Designing a minibinder against a putative Streptomyces pterin-4-alpha-carbinolamine dehydratase

Target sequence: MPSDPLSQKEIEDRLRELPGWAFEDDRIERTYRVDSHRAASALVSHICVVQDELNHHSELTLGYNTVRLSVNSHDAGGVVTEKDFALAERVETLAPAHGAA

Starting binder, 78 residues: DPFPLMRIRFVDGEYRVTVETNKGEGTVDITFAEFDRLMRAPELAESPDYRVPIFEFDENGTVTAIYLEHNGERERIR

The two are predicted to dock like this:
């Protein structure tokens, strides 16, 4: 079932708990930096596993030593919902194991 | 930096990957098989079999070849 859109204030409140994440153009996003391309690739692979588990997917950009994640909810009309924060929180939990900052 | 970016999106029930040259000067779509080969390295991250994608460009910035490099040897995949 689609989640309800979050208000601007709700988004801002949730972002207070997620340093490094930003709200832009009706999406939440973050760029992780890692120590190698190998680590960046591993991080992307792990994020894809989590996205499949949640059945909620983002736009990922893999650079040499960076991973950018940008997400909103298409089924809610292209806006940020609780599902987007659920993904962000799962990624925050897994990121330290990859050395991601 | 000439290292390309890979944009990974999920569209119509499948992952789609667009390889973009740095600064957006050229793009090429890669197949799921090519993407999977590039991404297998994370599953083997602690293995000497990890492979690094290498991109070649022409004078106009268009990607003309994609390789996987491992221990100084390259395997062409496009």
């Amino acid at each position: 079932m689609p989640s309800d859109p979050l208000s601007q204030k709700e988004i801002e409140d949730r972002l207070r708990e997620l340093p490094g994440w930003a709200f832009e153009d009706d999406r939440i996003e973050r760029t992780y930096r890692v120590d190698s391309h190998r680590a960046a690739s591993a991080l992307v692979s792990h994020i894809c596993v989590v996205q499949d588990e949640l059945n909620h997917h983002s736009e990922l950009t893999l650079g040499y030593n960076t991973v950018r994640l940008s997400v909103n909810s298409h089924d809610a009309g292209g806006v940020v919902t609780e599902k987007d924060f659920a993904l962000a929180e799962r990624v925050e939990t897994l990121a330290p194991a990859h050395g991601a900052a | 930096d000439p290292f390309p970016l890979m944009r990974i999106r999920f569209v119509d029930g499948e992952y789609r990957v667009t390889v973009e040259t740095n600064k957006g000067e050229g793009t090429v779509d890669i197949t799921f098989a090519e993407f999977d080969r590039l991404m297998r390295a994370p599953e083997l991250a602690e293995s000497p079999d990890y492979r690094v994608p290498i991109f070649e460009f022409d004078e106009n910035g268009t990607v003309t070849a994609i390789y996987l490099e491992h221990n100084g040897e390259r395997e062409r995949i496009r």

The target site combines a helical face (H37, R38, S41, A42, V44, S45, C48, D52) with a strand running from E59 to L62 and its flanking loops (H57, S58, G63, Y64). The binder's first strand pairs with that strand through backbone hydrogen bonds, M6 to target L62 and I8 to target L60. All structures and binding effects here are computed, and none has been tested by experiment.

Swaps are always in the binder. Each mutant is built on and compared with the current lead, initially the starting binder.

Mutant 1. Q: What does M6W+R7N+M39F do? M6 pairs with and rests on target L62, R7 grazes the target strand, and helix residue M39 lies against target V44.

A: Predicted binding is essentially unchanged, and the lead stays. W6 keeps both L62 contacts, N7 hydrogen-bonds to target T61, and F39 meets L62 and makes a backbone hydrogen bond to target S45. This nonpolar patch seems to accept aromatic rings in place of methionine.

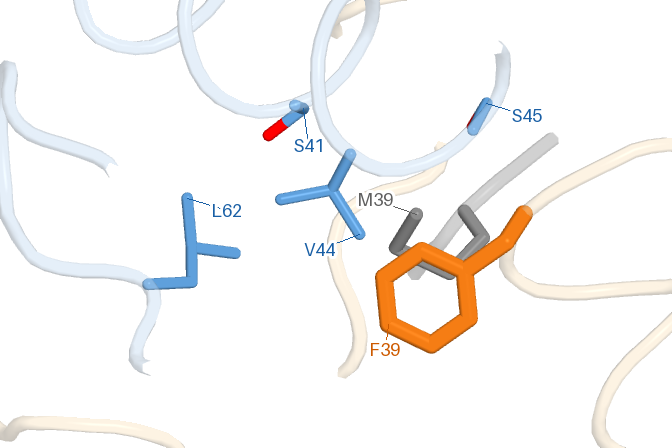
M39F near target S41, V44, S45 and L62, with the old side chain gray, the new one orange and target residues blue. Dashes in these pictures mark polar contacts in a single prediction; the text goes by what most predictions agree on, which may be fewer bonds.

Mutant 2. Q: How does Y15D+E46Y+P53V fare? Y15, on the second strand, lies against target C48, D52 and H57 and hydrogen-bonds to Q51, D52 and the C48 backbone. E46 and P53 have no lasting target contact.

A: Predicted binding is much weaker, with no reliable placement of the binder. Aspartate lacks tyrosine's ring and reach and would bring negative charge toward target D52, a plausible but unisolated cause.

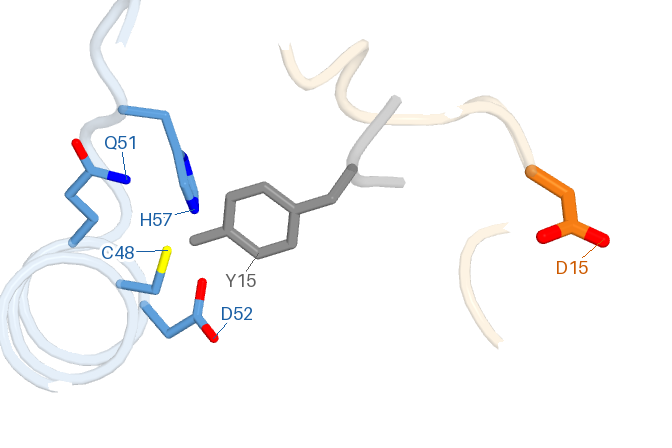
Y15D overlaid on the lead's pose, with target C48, Q51, D52 and H57.

Mutant 3. Q: What about F3Y+R9E+Y15D? Loop residue F3 rests on target H37, G63 and Y64, R9 lies along target E59, and Y15 sits by target D52.

A: The predicted effect is strongly negative, and no dependable complex emerges. Both new acids would face target acids, so repulsion is a reasonable explanation. The part played by Y3 is unclear.

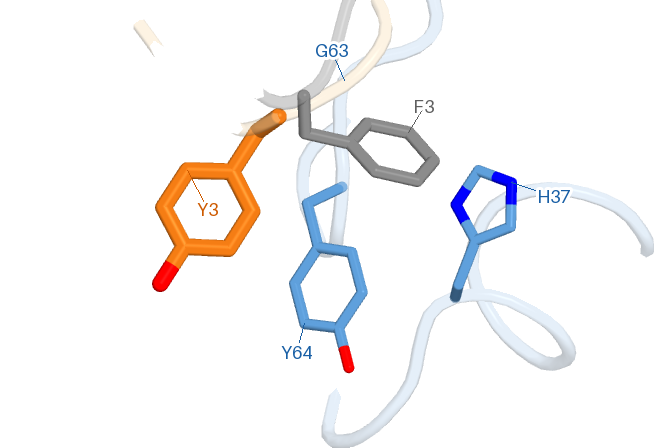
F3Y with target H37, G63 and Y64.

Mutant 4. Q: What follows from L5V+Y15K+M39R? L5 skims target T61 to G63, Y15 contacts target C48, Q51, D52 and H57, and M39 touches target V44.

A: The modelled interface deteriorates sharply, leaving the pose uncertain. Lysine could in principle pair with target D52, but it gives up the ring's packing, while R39 would put charge against nonpolar V44. Either could be responsible.

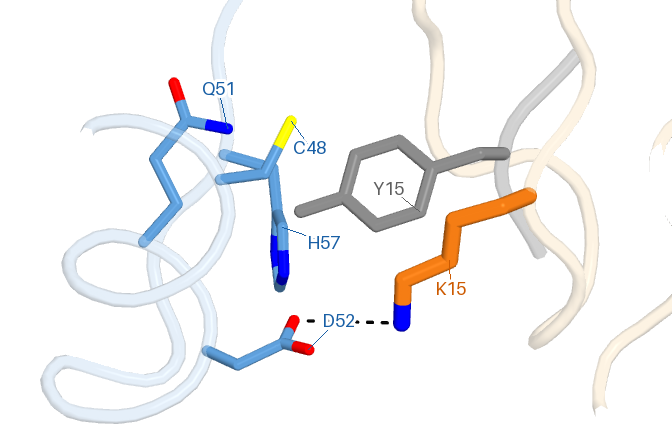
Y15K with target C48, Q51, D52 and H57.

Mutant 5. Q: How does I8D+L44Y+S47K compare? I8 pairs with target L60 and sits against its side chain. Binder L44 and S47 make no consistent contact.

A: This mutant is expected to hurt badly, and it finds no convincing pose. I8D is the natural suspect, since aspartate favors strands poorly and would lose water contacts beside a leucine.

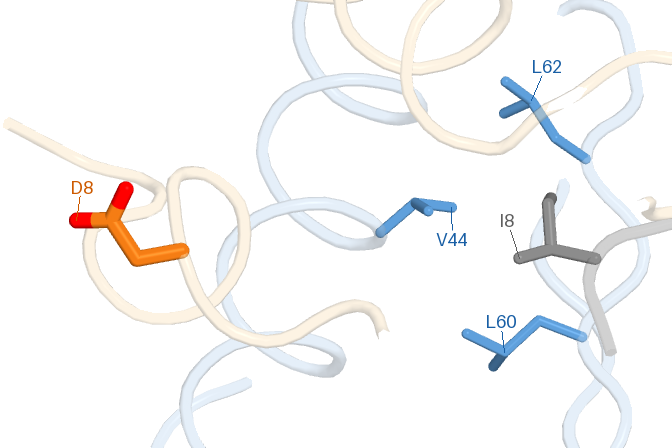
I8D overlaid on the lead's pose, with target V44, L60 and L62.

Mutant 6. Q: What happens with M6E+E43D+Y50F? M6 holds target L62 by backbone and side chain, while E43 and Y50 have no regular target partner.

A: Predicted binding is greatly reduced, with no trustworthy docking. Glutamate has the same backbone groups as methionine, so the likelier problem is its charge against L62.

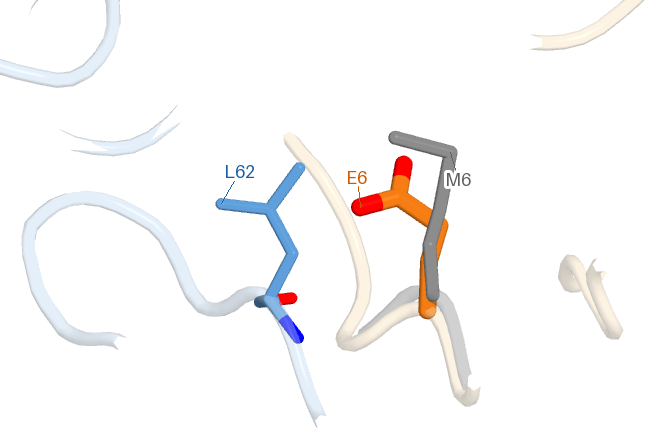
M6E with target L62.

Mutant 7. Q: And L5M+E43N+Y50F? L5 brushes target T61, L62 and G63, and neither E43 nor Y50 engages the target consistently.

A: The predicted effect is about neutral, so the lead is kept. M5 settles against target T61 and G63, and binder F35 reaches target V44, without net benefit. N43 and F50 stay unengaged. Tolerance of Y50F here points further toward M6E in mutant 6.

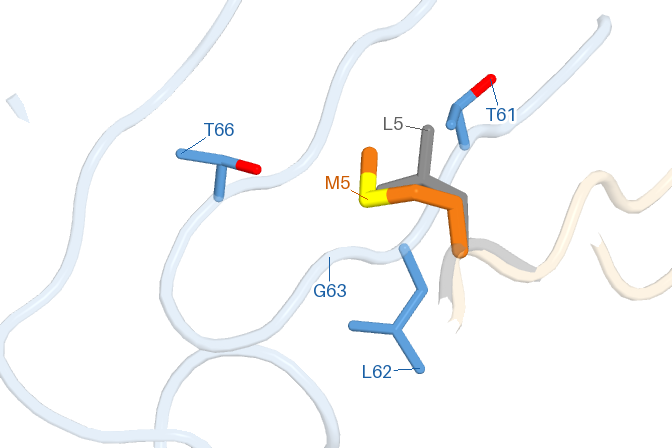
L5M with target T61, L62, G63 and T66.

Mutant 8. Q: What does F3L+E46D+V52L do? F3 covers target H37, G63 and Y64, whereas binder E46 and V52 lack stable contacts.

A: Predicted binding holds about level, and the swaps are not adopted. L3 keeps only Y64, the other two remain unengaged, and binder R7 gains a salt bridge to target E59. Position 3 may not need a ring, though the bridge could mask a loss.

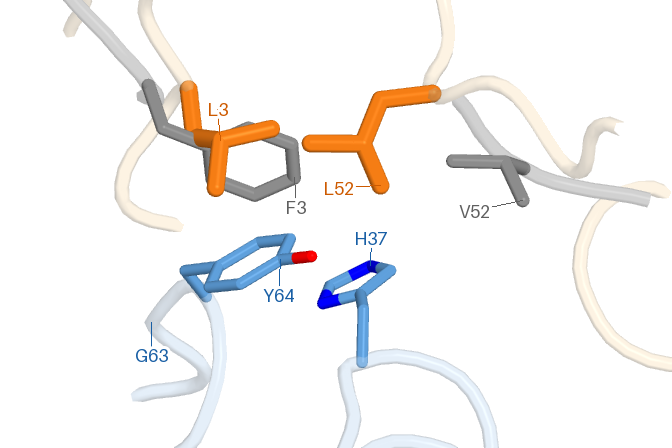
F3L and V52L with target H37, G63 and Y64.

Mutant 9. Q: How does P4D+F32H+A45S fare? P4 grazes target L62. Binder F32, in the helix, and A45, in a loop, have no lasting contact.

A: Predicted binding is stronger, and this becomes the current lead. H32 hydrogen-bonds to target D52, while D4 makes only glancing contacts and binder S45 no steady ones. Binder F35 gains target C48, Y50 gains H37, and F3 trades Y64 for L62. Y15 loses its hydrogen bonds to target C48 and Q51. Histidine can donate a hydrogen bond to an acid as phenylalanine cannot, which may help, but credit belongs to the trio.

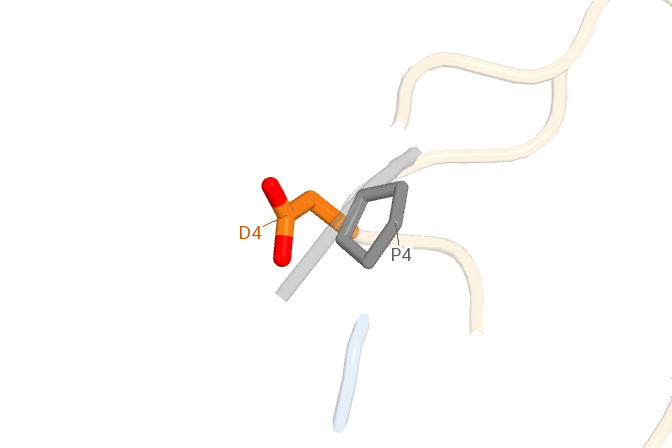
P4D, with no target residue near enough to draw.

Mutant 10. Q: What about R7E+I8V+F10W, all on the first strand? R7 now rests on target T61, I8 on L60, and F10 on H57.

A: The predicted effect is negative. E7 sits close to target E59, like charge against like, which probably costs binding despite a new salt bridge from binder R9 to E59. V8 keeps the backbone bond but loses side-chain packing, and W10 still meets H57.

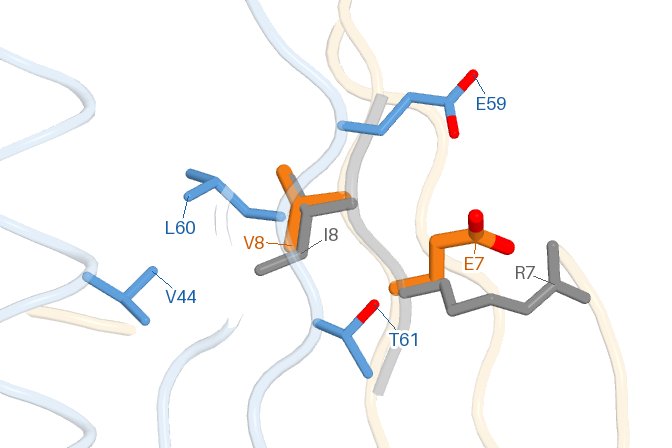
I8V and R7E with target V44, E59, L60 and T61.

Mutant 11. Q: What follows from I8V+R9K+P48S? I8 pairs with and touches target L60, R9 lies along target E59, and P48 makes a backbone hydrogen bond to target R38.

A: There is little change in predicted binding, and the lead stands. V8 retains only the backbone bond, K9 stays against E59, and S48 loses R38. Lysine preserves the positive charge, and valine's acceptance shifts suspicion in mutant 10 toward its other swaps.

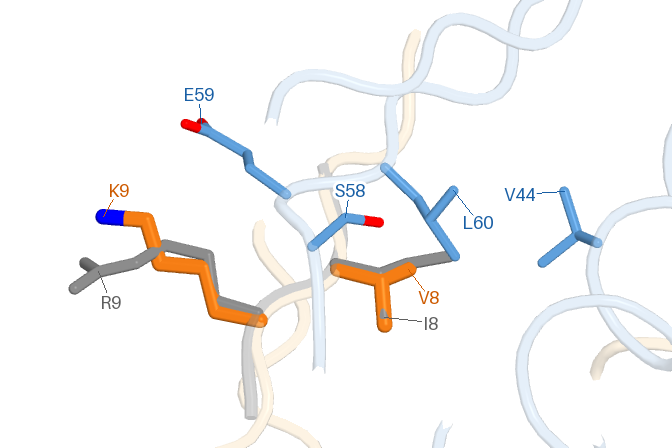
I8V and R9K with target V44, S58, E59 and L60.

Mutant 12. Q: How does R7E+I8L+F10R compare? The outgoing residues contact target T61, L60 and H57, respectively.

A: Predicted binding is far weaker, and the binder cannot be placed reliably. E7 would again approach target E59, L8 lacks the beta branching that suits strands, and R10 replaces a nonpolar ring with a charge. These effects cannot be separated.

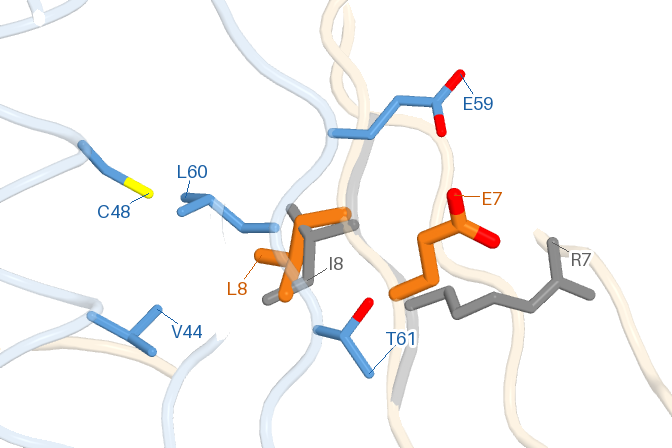
I8L and R7E with target V44, C48, E59, L60 and T61.

Mutant 13. Q: What happens with I8V+F10M+Y50V? I8 sits against target L60, F10 against target H57, and loop residue Y50 against target H37.

A: Predicted binding is roughly unchanged, so nothing carries forward. V8 keeps the strand pairing, M10 takes over the H57 contact, and V50 only skims target R38. Position 10 appears to need nonpolar surface more than a ring.

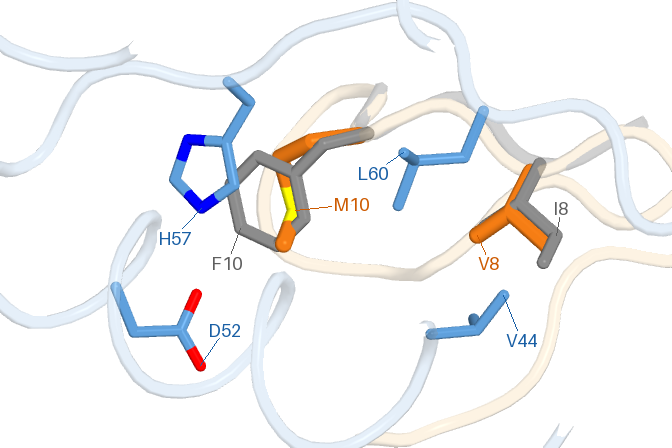
I8V and F10M with target V44, D52, H57 and L60.

Mutant 14. Q: And D4K+L5I+F10M? D4 and L5 lightly touch the target around L62 and G63, and F10 rests on target H57.

A: The modelled interface rates about the same, leaving the lead in place. All three new residues keep their predecessors' contacts. Reversing the charge at position 4 probably matters little because it is peripheral.

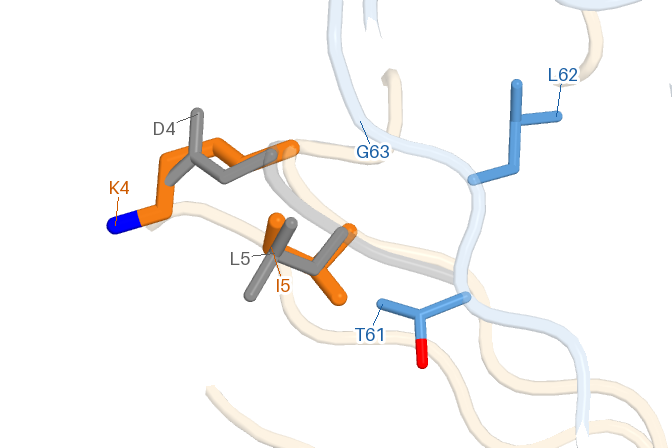
D4K and L5I with target T61, L62 and G63.

Mutant 15. Q: What does L5A+N22P+P42L do? L5 skims the target strand, N22 sits in a loop without steady contact, and helix residue P42 grazes target R38.

A: The modelled interface improves greatly, making this the current lead. L42 lightly touches target H37, R38, S41 and L62, A5 remains marginal, and P22 is unengaged. Binder E43 now lies against target S41 and A42 and hydrogen-bonds to target S45. Packing is lost between binder I8, M39 and Y50 and target L60, L62 and H37, respectively. Removing proline may let the binder helix seat better, although no mutant isolates that swap.

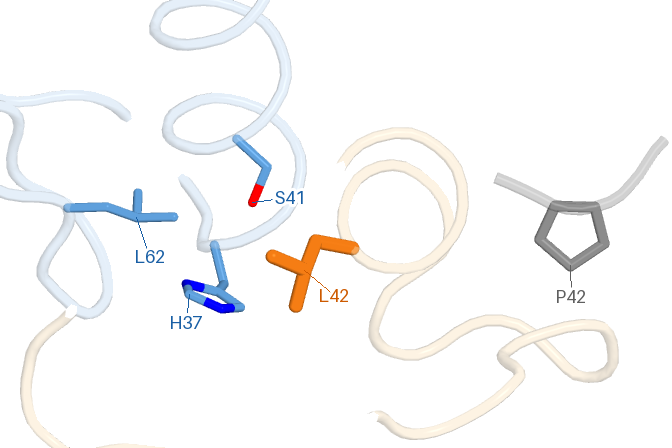
P42L, with the earlier binder overlaid on the new pose, beside target H37, S41 and L62.

Mutant 16. Q: How does D4H+M6I+L42A fare? D4 brushes target L62 and G63, M6 pairs with and rests on L62, and L42 reaches lightly from the target helix to L62.

A: Predicted binding is sharply reduced. I6 keeps both L62 contacts, but H4, A42 and binder F3 all lose touch with L62. Binder E46 loses a hydrogen bond to target Y64, while I8 regains packing with target L60. Thinner coverage of L62 may contribute, though the contacts hardly explain so large a drop.

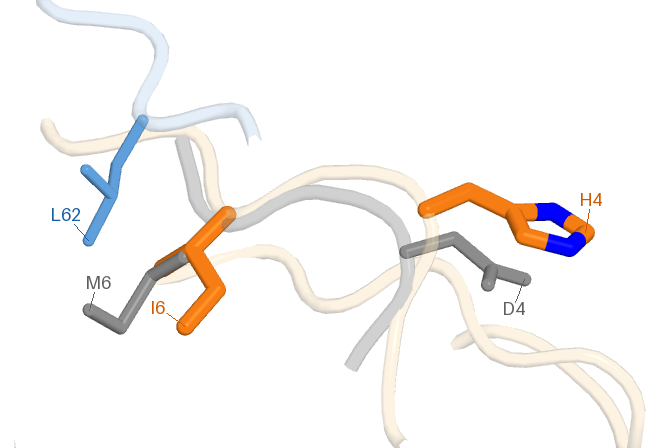
M6I and D4H with target L62.

Mutant 17. Q: What about F3Y+Y15F+L42M? F3 lies against target H37 and L62, Y15 hydrogen-bonds to target D52, and L42 grazes target H37, R38, S41 and L62.

A: The swaps are expected to hurt. F15 loses the D52 bond and only skims target C48. Y3 hydrogen-bonds to H37 but leaves L62, which M42 now presses against. The missing hydroxyl at position 15 is a likely cost, consistent with the earlier Y15 mutants.

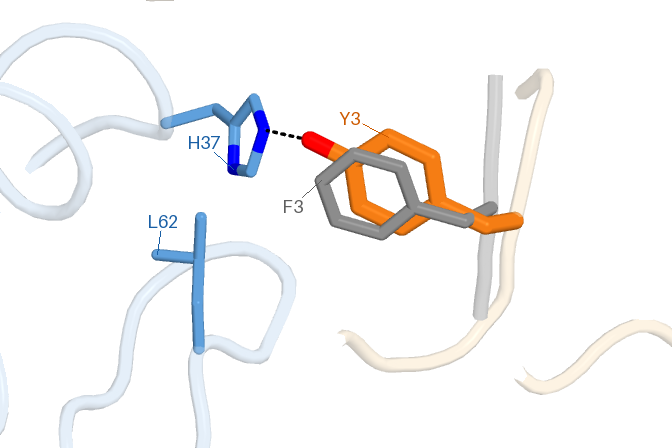
F3Y with target H37 and L62.

Mutant 18. Q: What follows from M6K+R9E+S45G? M6 holds target L62, and R9 flanks target E59. Binder S45 now rests on target H37 and hydrogen-bonds with target R38.

A: The predicted effect is strongly negative, with no credible pose. K6 would put charge against L62, E9 would face another acid, and G45 removes a hydroxyl while loosening the loop. Any could contribute.

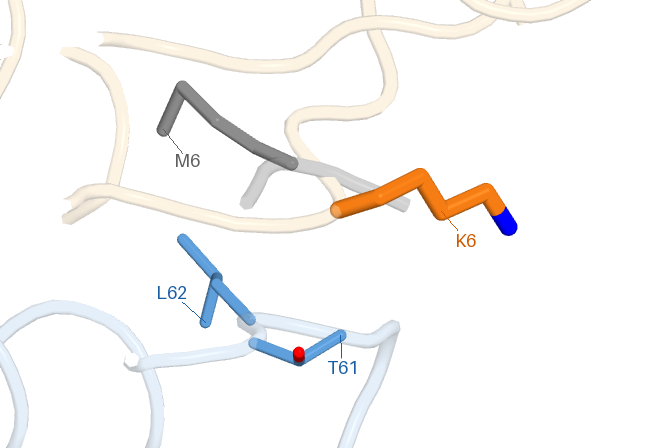
M6K overlaid on the lead's pose, with target T61 and L62.

The best design is mutant 15, carrying P4D+L5A+N22P+F32H+P42L+A45S. Its predicted binding is much stronger than the starting binder's, and its interface is modelled with confidence.

Final sequence: DPFDAMRIRFVDGEYRVTVETPKGEGTVDITHAEFDRLMRALELSESPDYRVPIFEFDENGTVTAIYLEHNGERERIR

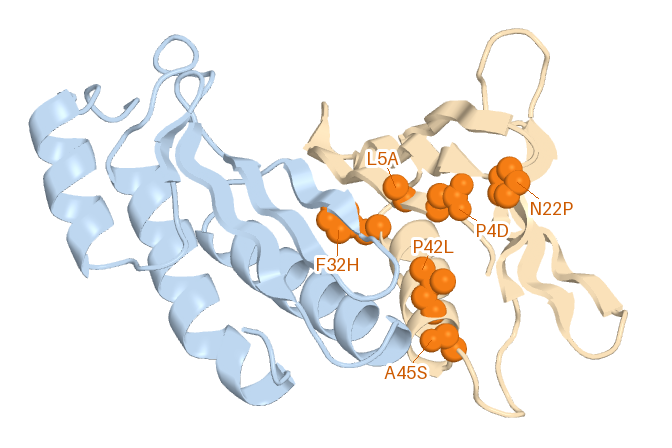
The final complex, with the target pale blue, the binder pale orange and side chains that differ from the start as orange spheres.

Because swaps always come in threes, preferences at single positions are inferences. The predictions favor a binder strand paired with target L62 and L60 through positions 6 and 8, with methionine or tryptophan at 6 and isoleucine or valine at 8. They favor nonpolar side chains at 3 and 10, phenylalanine or methionine for the latter, and arginine or lysine at 9 beside target E59. Target D52 is best met by the hydrogen-bonding rings of binder Y15 and H32.

Along the target helix, the favored design uses nonpolar F35, M39 and L42, with E43 bonding to target S45. In the following loop, binder S45 and E46 bond to target R38 and Y64. Positions 4 and 5 appear permissive. The predictions argue against charges at 6, 8, 10 and 39, acids at 7 and 9, replacing Y15, and thinning the nonpolar cover over target L62.